Minibinder variants against a FeoA-like protein

The target is a bacterial ferrous iron transporter FeoA-like domain-containing protein.

Target sequence: MAERVISAKDLRRGMRARIESVGDEEALHTRLLELGLIPGTEFKVTKIAPLGDPMELELRGYRLCVRQSEVECLRLVELD

Starting minibinder sequence: HRRREPTPYVFLIDADTRAEARRLVERLRAFLRDRLSDEGLAEVRRLGEAQIDAAEQNFALTFTVVQQ

A model of the two together, with the target as the first chain:
């Protein structure tokens, strides 16, 4: 089972992903941590607008609505 | 005993101006028209605009709408 490293631009509806790391942008880093977007967190892409942005992500206990730029600092692993 | 909780919808808004932030709120409302009731969509606008009006600079806002 090979894990594929991806970024936010690679996300497609129906994908599941795990966060490997969060980038160095200090202000966004804090906001993401408060939302539980930390290394090890898994989510599913449940909806993407036709132009690829915004996106709806399903996490444990809530759905997060973000633009691609707001999560582009995340290094992700695609899950099957 | 265990009850299904309403699904919170959390929003991030990251814009350089109040006008841009308001446009993003409306874009998010359009995106979620098939997910939220009319009441939920109105709440997104009310909460989003309240935080936009309160922000000092850098409209990096986070808010939550809980729909029953």
């Amino acid at each position: 089972m090979a894990e594929r490293v991806i970024s936010a631009k690679d996300l497609r509806r129906g994908m599941r992903a795990r966060i490997e790391s969060v980038g160095d942008e200090e202000a966004l880093h804090t906001r993401l941590l408060e939302l539980g977007l930390i290394p090890g967190t898994e989510f599913k892409v449940t909806k993407i607008a036709p132009l690829g942005d915004p996106m709806e992500l399903e996490l444990r206990g809530y759905r997060l609505c973000v633009r691609q730029s707001e999560v582009e600092c995340l290094r992700l692993v695609e899950l099957d | 005993h265990r009850r299904r909780e309403p699904t919170p919808y959390v929003f991030l808004i990251d814009a350089d101006t109040r006008a841009e932030a308001r446009r993003l709120v409306e874009r998010l409302r359009a995106f979620l028209r098939d997910r939220l009731s009319d009441e939920g969509l109105a709440e997104v606008r009310r909460l989003g605009e309240a935080q936009i009006d309160a922000a000092e600079q850098n409209f990096a806002l986070t808010f939550t709408v809980v729909q029953q």

All structures here are computed models of the complex, and the binding outcomes are predictions drawn from them, not measurements.

After Y9K, in its first strand, the binder is predicted to hold the target far more loosely than the starting design does. Tyr9 lies against target Arg63 and hydrogen bonds to it, whereas the lysine variant has no reliable bound position. Placing a positive charge beside that arginine while removing the ring is a likely cause.

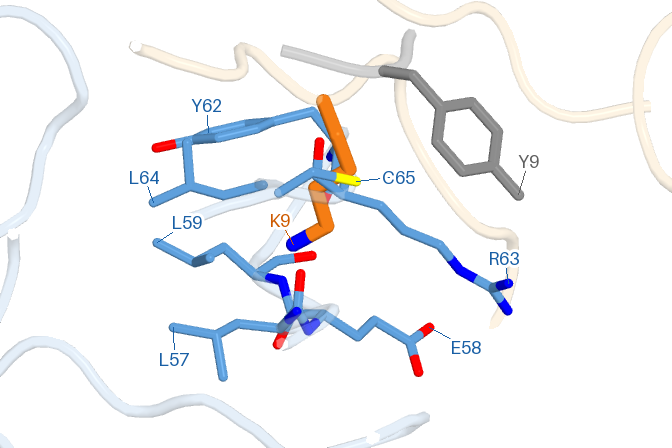
Y9K near target Tyr62, Arg63 and Cys65, with the old side chain gray, the new one orange and target residues blue. Dashes in these pictures mark polar contacts in a single prediction; the discussion ignores those that don't recur across predictions.

Predicted affinity for F11Q, on the same strand, shows a steep decline from the starting design. Phe11 covers target Cys65, and with glutamine the model cannot place the binder with confidence. A polar amide is presumably a poor substitute for a ring against the largely nonpolar cysteine.

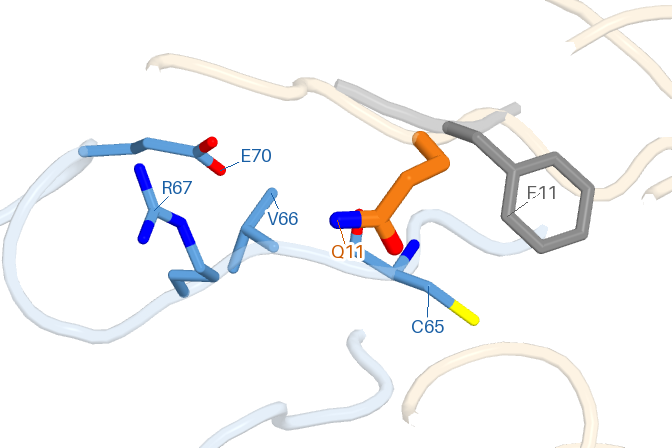
F11Q with target Cys65, Val66, Arg67 and Glu70.

If the binder acquires F31W, in its first helix, the complex is expected to be less stable. Phe31 rests on target Lys47, Ile48, Ala49, Pro54, Met55 and Glu56, and its backbone hydrogen bonds to Lys47. Tryptophan keeps all these contacts, so they do not explain the loss.

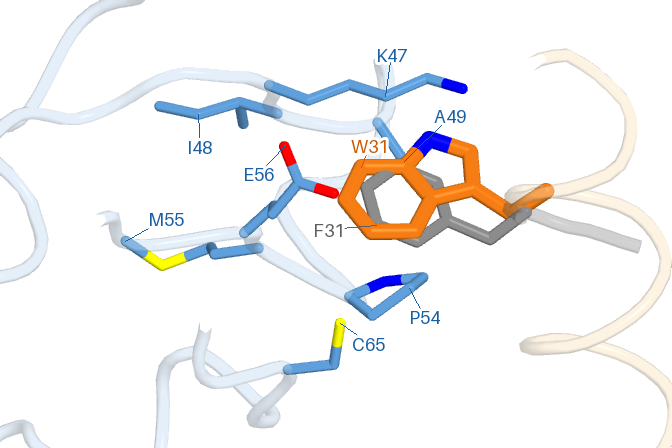
F31W among target Lys47, Ile48, Ala49, Pro54, Met55 and Glu56.

For L12E, in the first strand, the computed result is a large loss of binding. Leu12 fits against target Arg31, Leu35, Val66 and Glu70 and pairs its backbone with Cys65. The variant has no dependable docked arrangement, plausibly because it brings a negative charge into a partly hydrophobic site beside target Glu70.

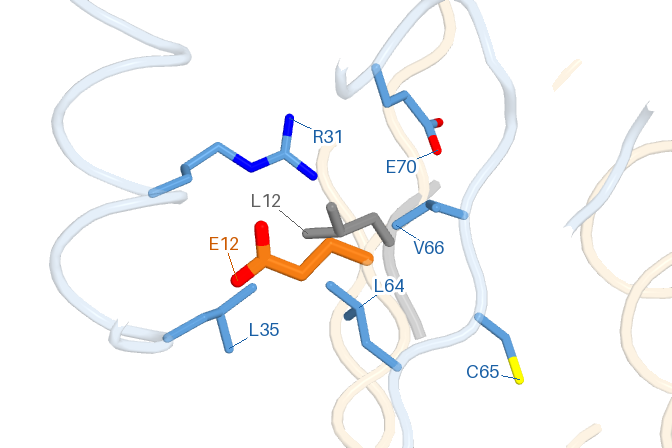
L12E with target Arg31, Leu35, Val66 and Glu70.

L12P probably impairs binding severely, according to the model. The leucine's contacts give way to an uncertain placement of the whole binder. Proline lacks the backbone NH used in strand pairing and has less reach, so it may spoil both the bond to target Cys65 and the side-chain fit.

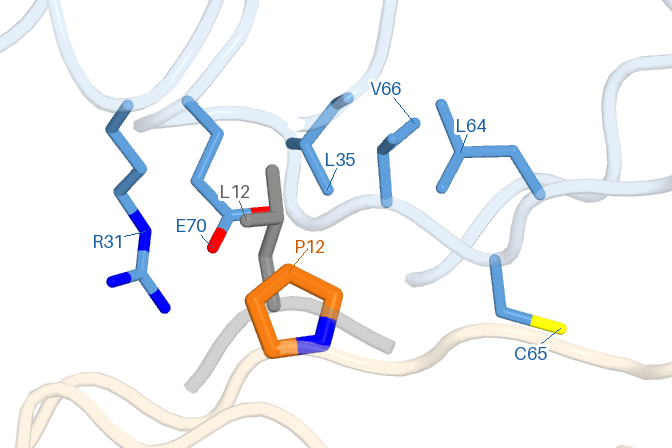
L12P with target Leu35, Cys65 and Val66.

With L61I, in the second strand, the binder is predicted to grip about as tightly as the starting design, which remains the working design. The backbone of Leu61 hydrogen bonds to target Arg31. Isoleucine makes no lasting contact, and binder Ile13 also loses its backbone bond to Arg31, suggesting that these bonds contribute little.

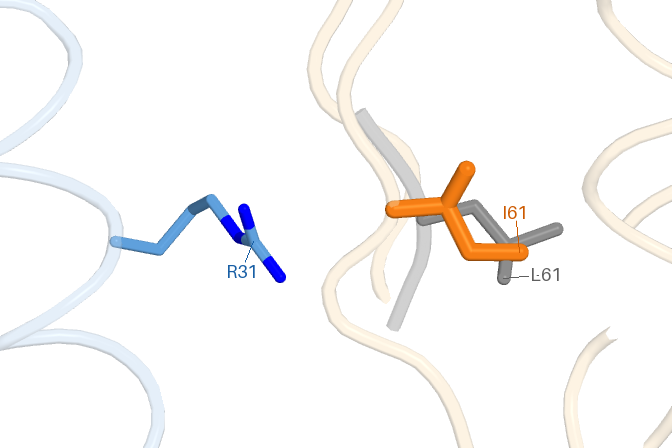
L61I beside target Arg31.

Modeled affinity for L12Q falls far below that of the working design. Where leucine nestles against target Leu35 and Val66, glutamine yields no trustworthy complex. Since glutamine is neutral, charge alone is unlikely to explain the glutamate result, and the site appears to need a hydrophobic side chain.

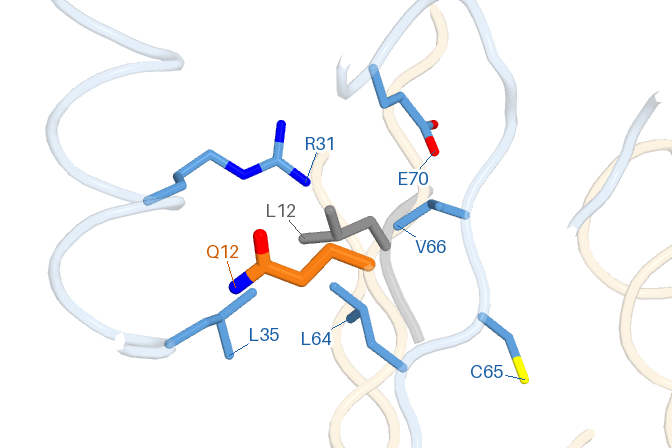
L12Q with target Arg31, Leu35, Val66 and Glu70.

Given L61V, the complex is expected to be about as stable as before, and the mutation is not kept. Binder positions 61 and 13 again lose their bonds to target Arg31, and binder Leu12 loses its pairing with Cys65 and its contact with Val66. In possible compensation, binder Tyr9 gains a hydrogen bond to target Glu56 and touches Cys65, while binder Thr62 meets target Leu35.

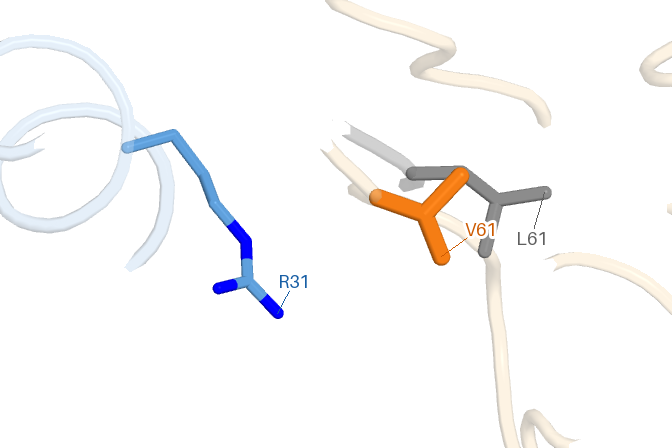
L61V beside target Arg31.

The F11G variant comes out with a heavy loss in predicted binding. Glycine removes the ring that covers target Cys65, and no well-defined complex remains. It may also loosen the strand, but together with F11Q the result points to a need for nonpolar bulk here.

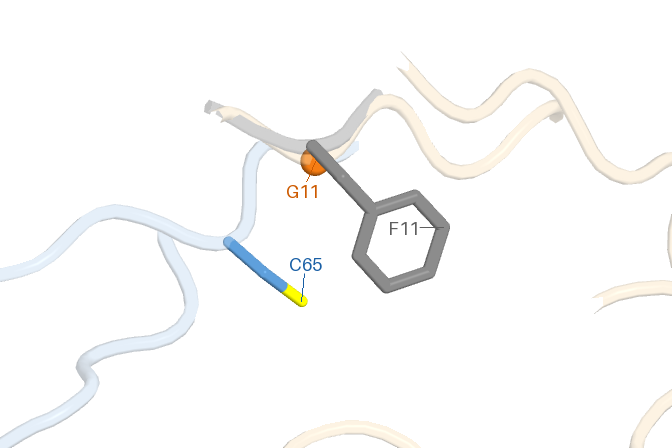
F11G beside target Cys65.

L32E, in the first helix, is predicted to improve binding, and this variant becomes the working design. Leu32 touches only target Cys65. Glutamate keeps that contact, reaches target Glu56 and forms a salt bridge with Lys47, which seems to outweigh the like charge of Glu56. Elsewhere, binder Arg35 settles against target Glu56, and binder Leu12 loses touch with target Leu35.

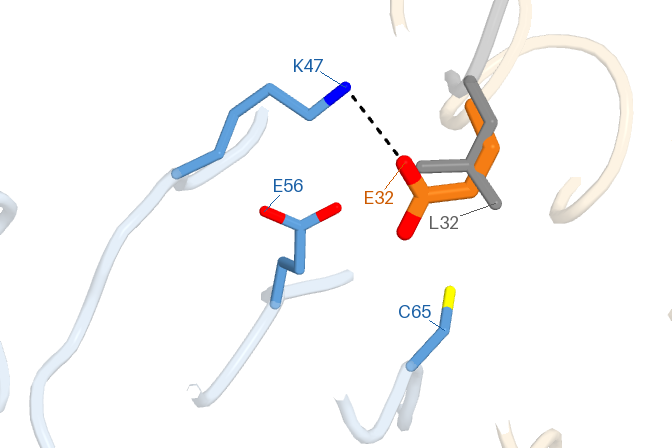
L32E with target Lys47, Glu56 and Cys65.

After R35E, further along that helix, the binder's modeled hold is far looser than the working design's. Arg35 forms a salt bridge with target Glu56 and hydrogen bonds to the backbone of Thr46, although it lies near the target's positive Lys47 and Arg63. Reversing the charge leaves the binder without a reliable position, probably because it crowds another acid beside target Glu56 and binder Glu32.

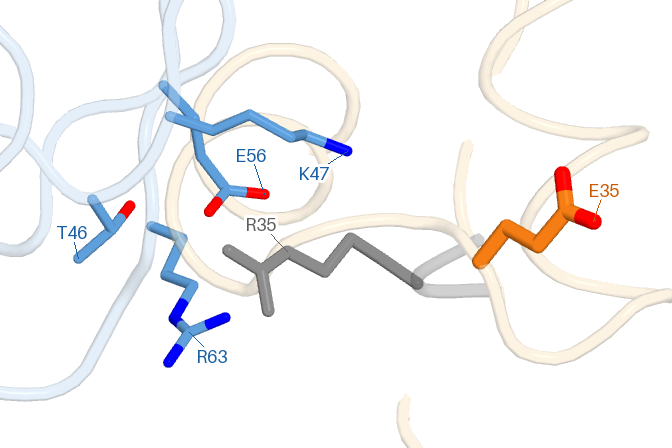
R35E with target Thr46, Lys47, Glu56 and Arg63.

Computed affinity for V10A, in the first strand, declines sharply. Val10 contacts target Tyr62 and Leu64 while its backbone pairs with Arg63 and Cys65. Alanine keeps the pairing and the Tyr62 contact but no longer reaches Leu64, so backbone pairing seems to need hydrophobic support. Binder Ile13 and Leu61 also lose their bonds to target Arg31, and binder Arg35 its packing against target Glu56.

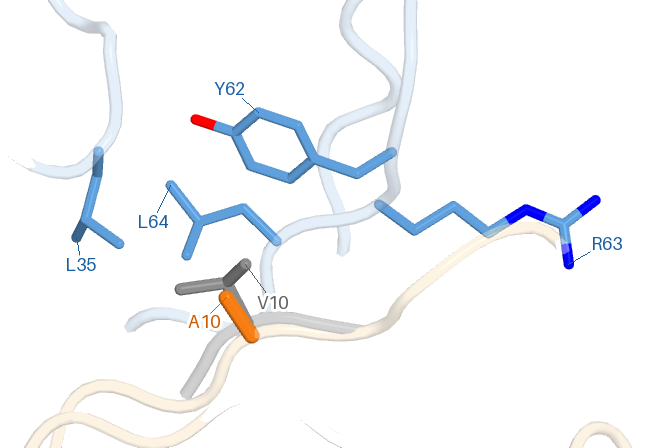
V10A with target Leu35, Tyr62, Arg63 and Leu64.

If the binder takes on L24Y, in the first helix, the complex is predicted to be more stable, and the mutation joins L32E in the working design. Both leucine and tyrosine lie against target Arg67, while binder Leu28 eases away from target Pro54. An aromatic ring may suit the arginine's flat, charged end better, though the contacts alone do not establish this.

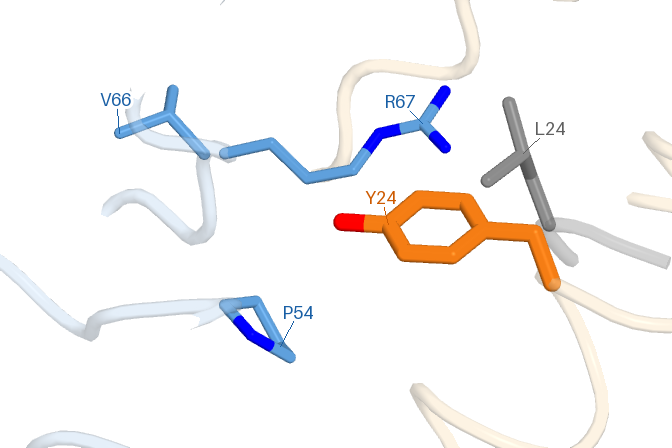
L24Y with target Pro54, Val66 and Arg67.

For L28N, a helical turn away, the prediction is a large loss relative to the working design. Leu28 now only grazes target Pro54 and Cys65, yet asparagine leaves the complex poorly defined. Such light contacts hardly explain the drop, and the leucine may instead support the binder's own fold.

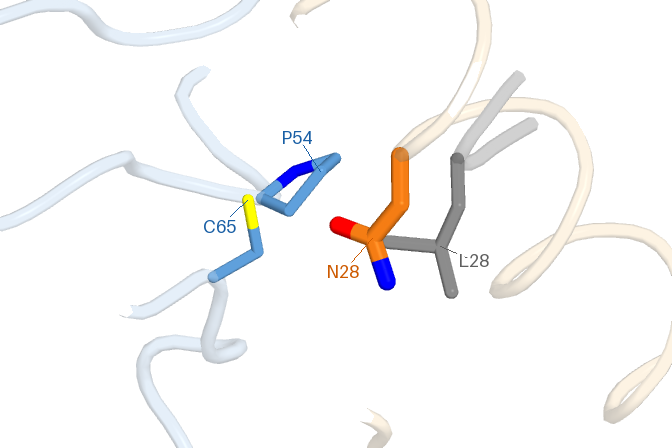
L28N with target Pro54 and Cys65.

F31W, now made alongside L32E and L24Y, is expected to impair binding greatly. Tryptophan keeps the backbone bond to target Lys47 and the packing with Lys47, Ile48, Ala49 and Pro54, but loses phenylalanine's contacts with Met55, Glu56 and Cys65. Since it fares worse in both backgrounds, the larger ring probably fits this patch less well.

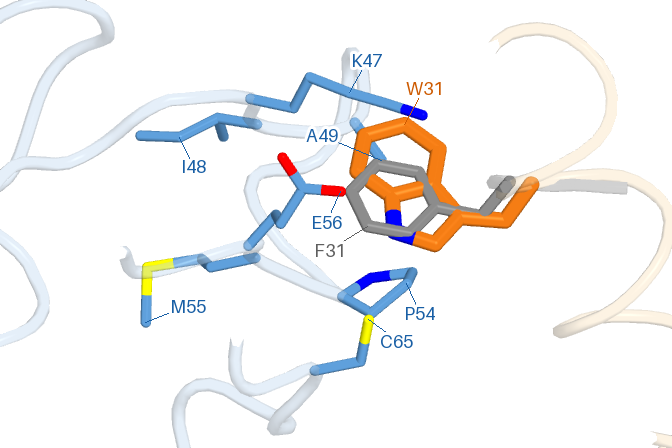
F31W with target Lys47, Pro54, Met55, Glu56 and Cys65.

After A15G, in the first strand, the binder is predicted to hold on much more weakly. Ala15 only brushes target Arg67, while glycine has no persistent contact and the binder shifts on the target. Added backbone flexibility is a likelier cause than the loss of so slight a contact.

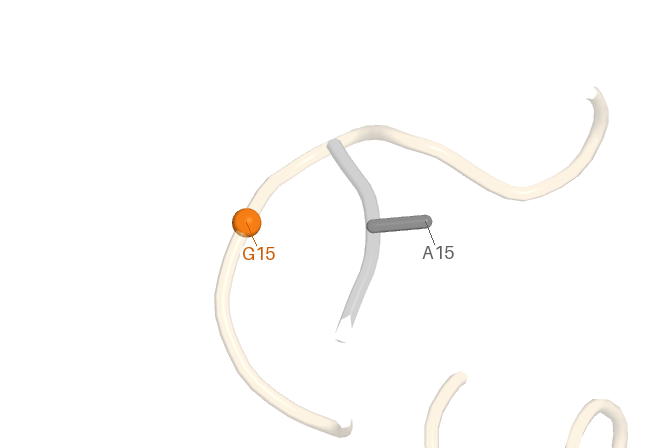
A15G, with the old binder laid onto the new pose and no target residue near enough to draw.

Predicted affinity for D16E, in a binder loop, improves on the working design, and the mutation is kept. Neither aspartate nor glutamate contacts the target consistently, so the effect seems indirect. Binder Tyr24 gains a hydrogen bond to target Arg67, which may outweigh the new proximity of like charges on binder Asp14 and target Glu70.

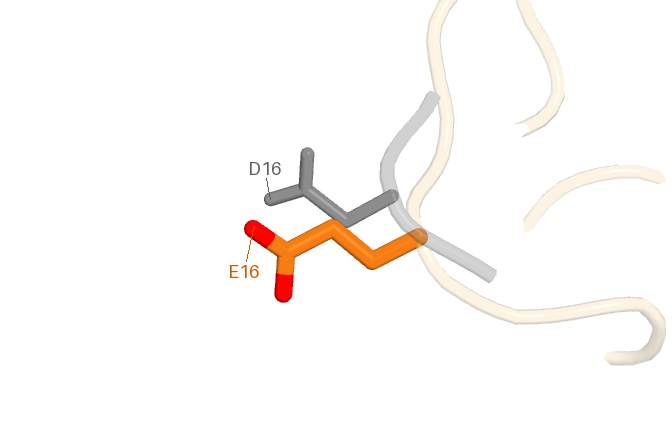
D16E, with no target residue near enough to draw.

The L12K variant shows a large computed loss of binding. Leu12 sits against target Arg31, Leu35, Val66 and Glu70 in the working design, and lysine gives no credible bound arrangement. Negative, neutral polar and positive replacements all fare badly, which supports a need for nonpolar packing here.

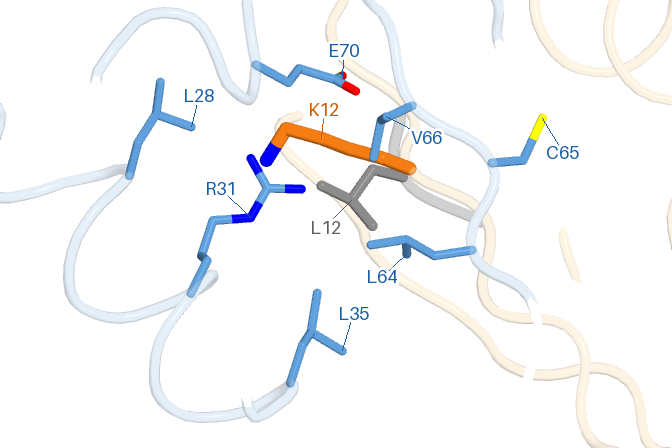
L12K with target Arg31, Leu35, Val66 and Glu70.

The best design overall carries D16E, L24Y and L32E. It has a confidently modeled interface and is predicted to bind far better than the starting design.

Final sequence: HRRREPTPYVFLIDAETRAEARRYVERLRAFERDRLSDEGLAEVRRLGEAQIDAAEQNFALTFTVVQQ

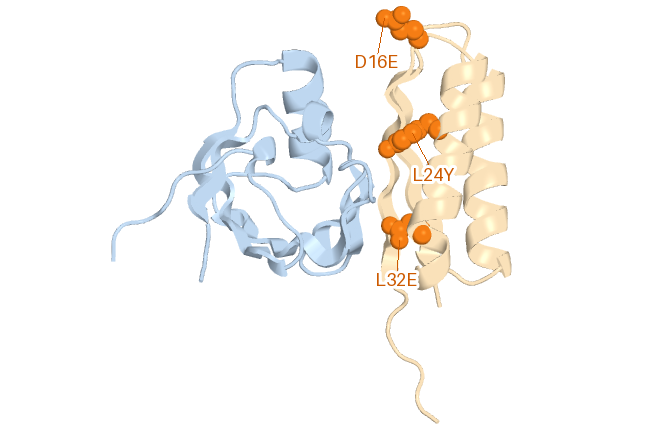
The final complex, with the target pale blue, the binder pale orange and the side chains that differ from the start as orange spheres.

The predictions favor a binder whose first strand pairs with the target strand from Tyr62 to Cys65 and supports that pairing with aromatic or hydrophobic side chains. Binder Tyr9 lies on target Arg63, Val10 on target Tyr62 and Leu64, Phe11 on target Cys65, and Leu12 on target Leu35 and Val66. On the binder's helix, they favor tyrosine at 24 against target Arg67, leucine at 28, phenylalanine at 31, an acid at 32 for target Lys47, and arginine at 35 for target Glu56. Glutamate is preferred to aspartate at binder position 16, while 61 tolerates isoleucine or valine. The changes they disfavor in the binder are lysine at 9, smaller side chains at 10 and 11, polar ones at 11, 12 and 28, charge or proline at 12, glycine at 15, tryptophan at 31 and charge reversal at 35.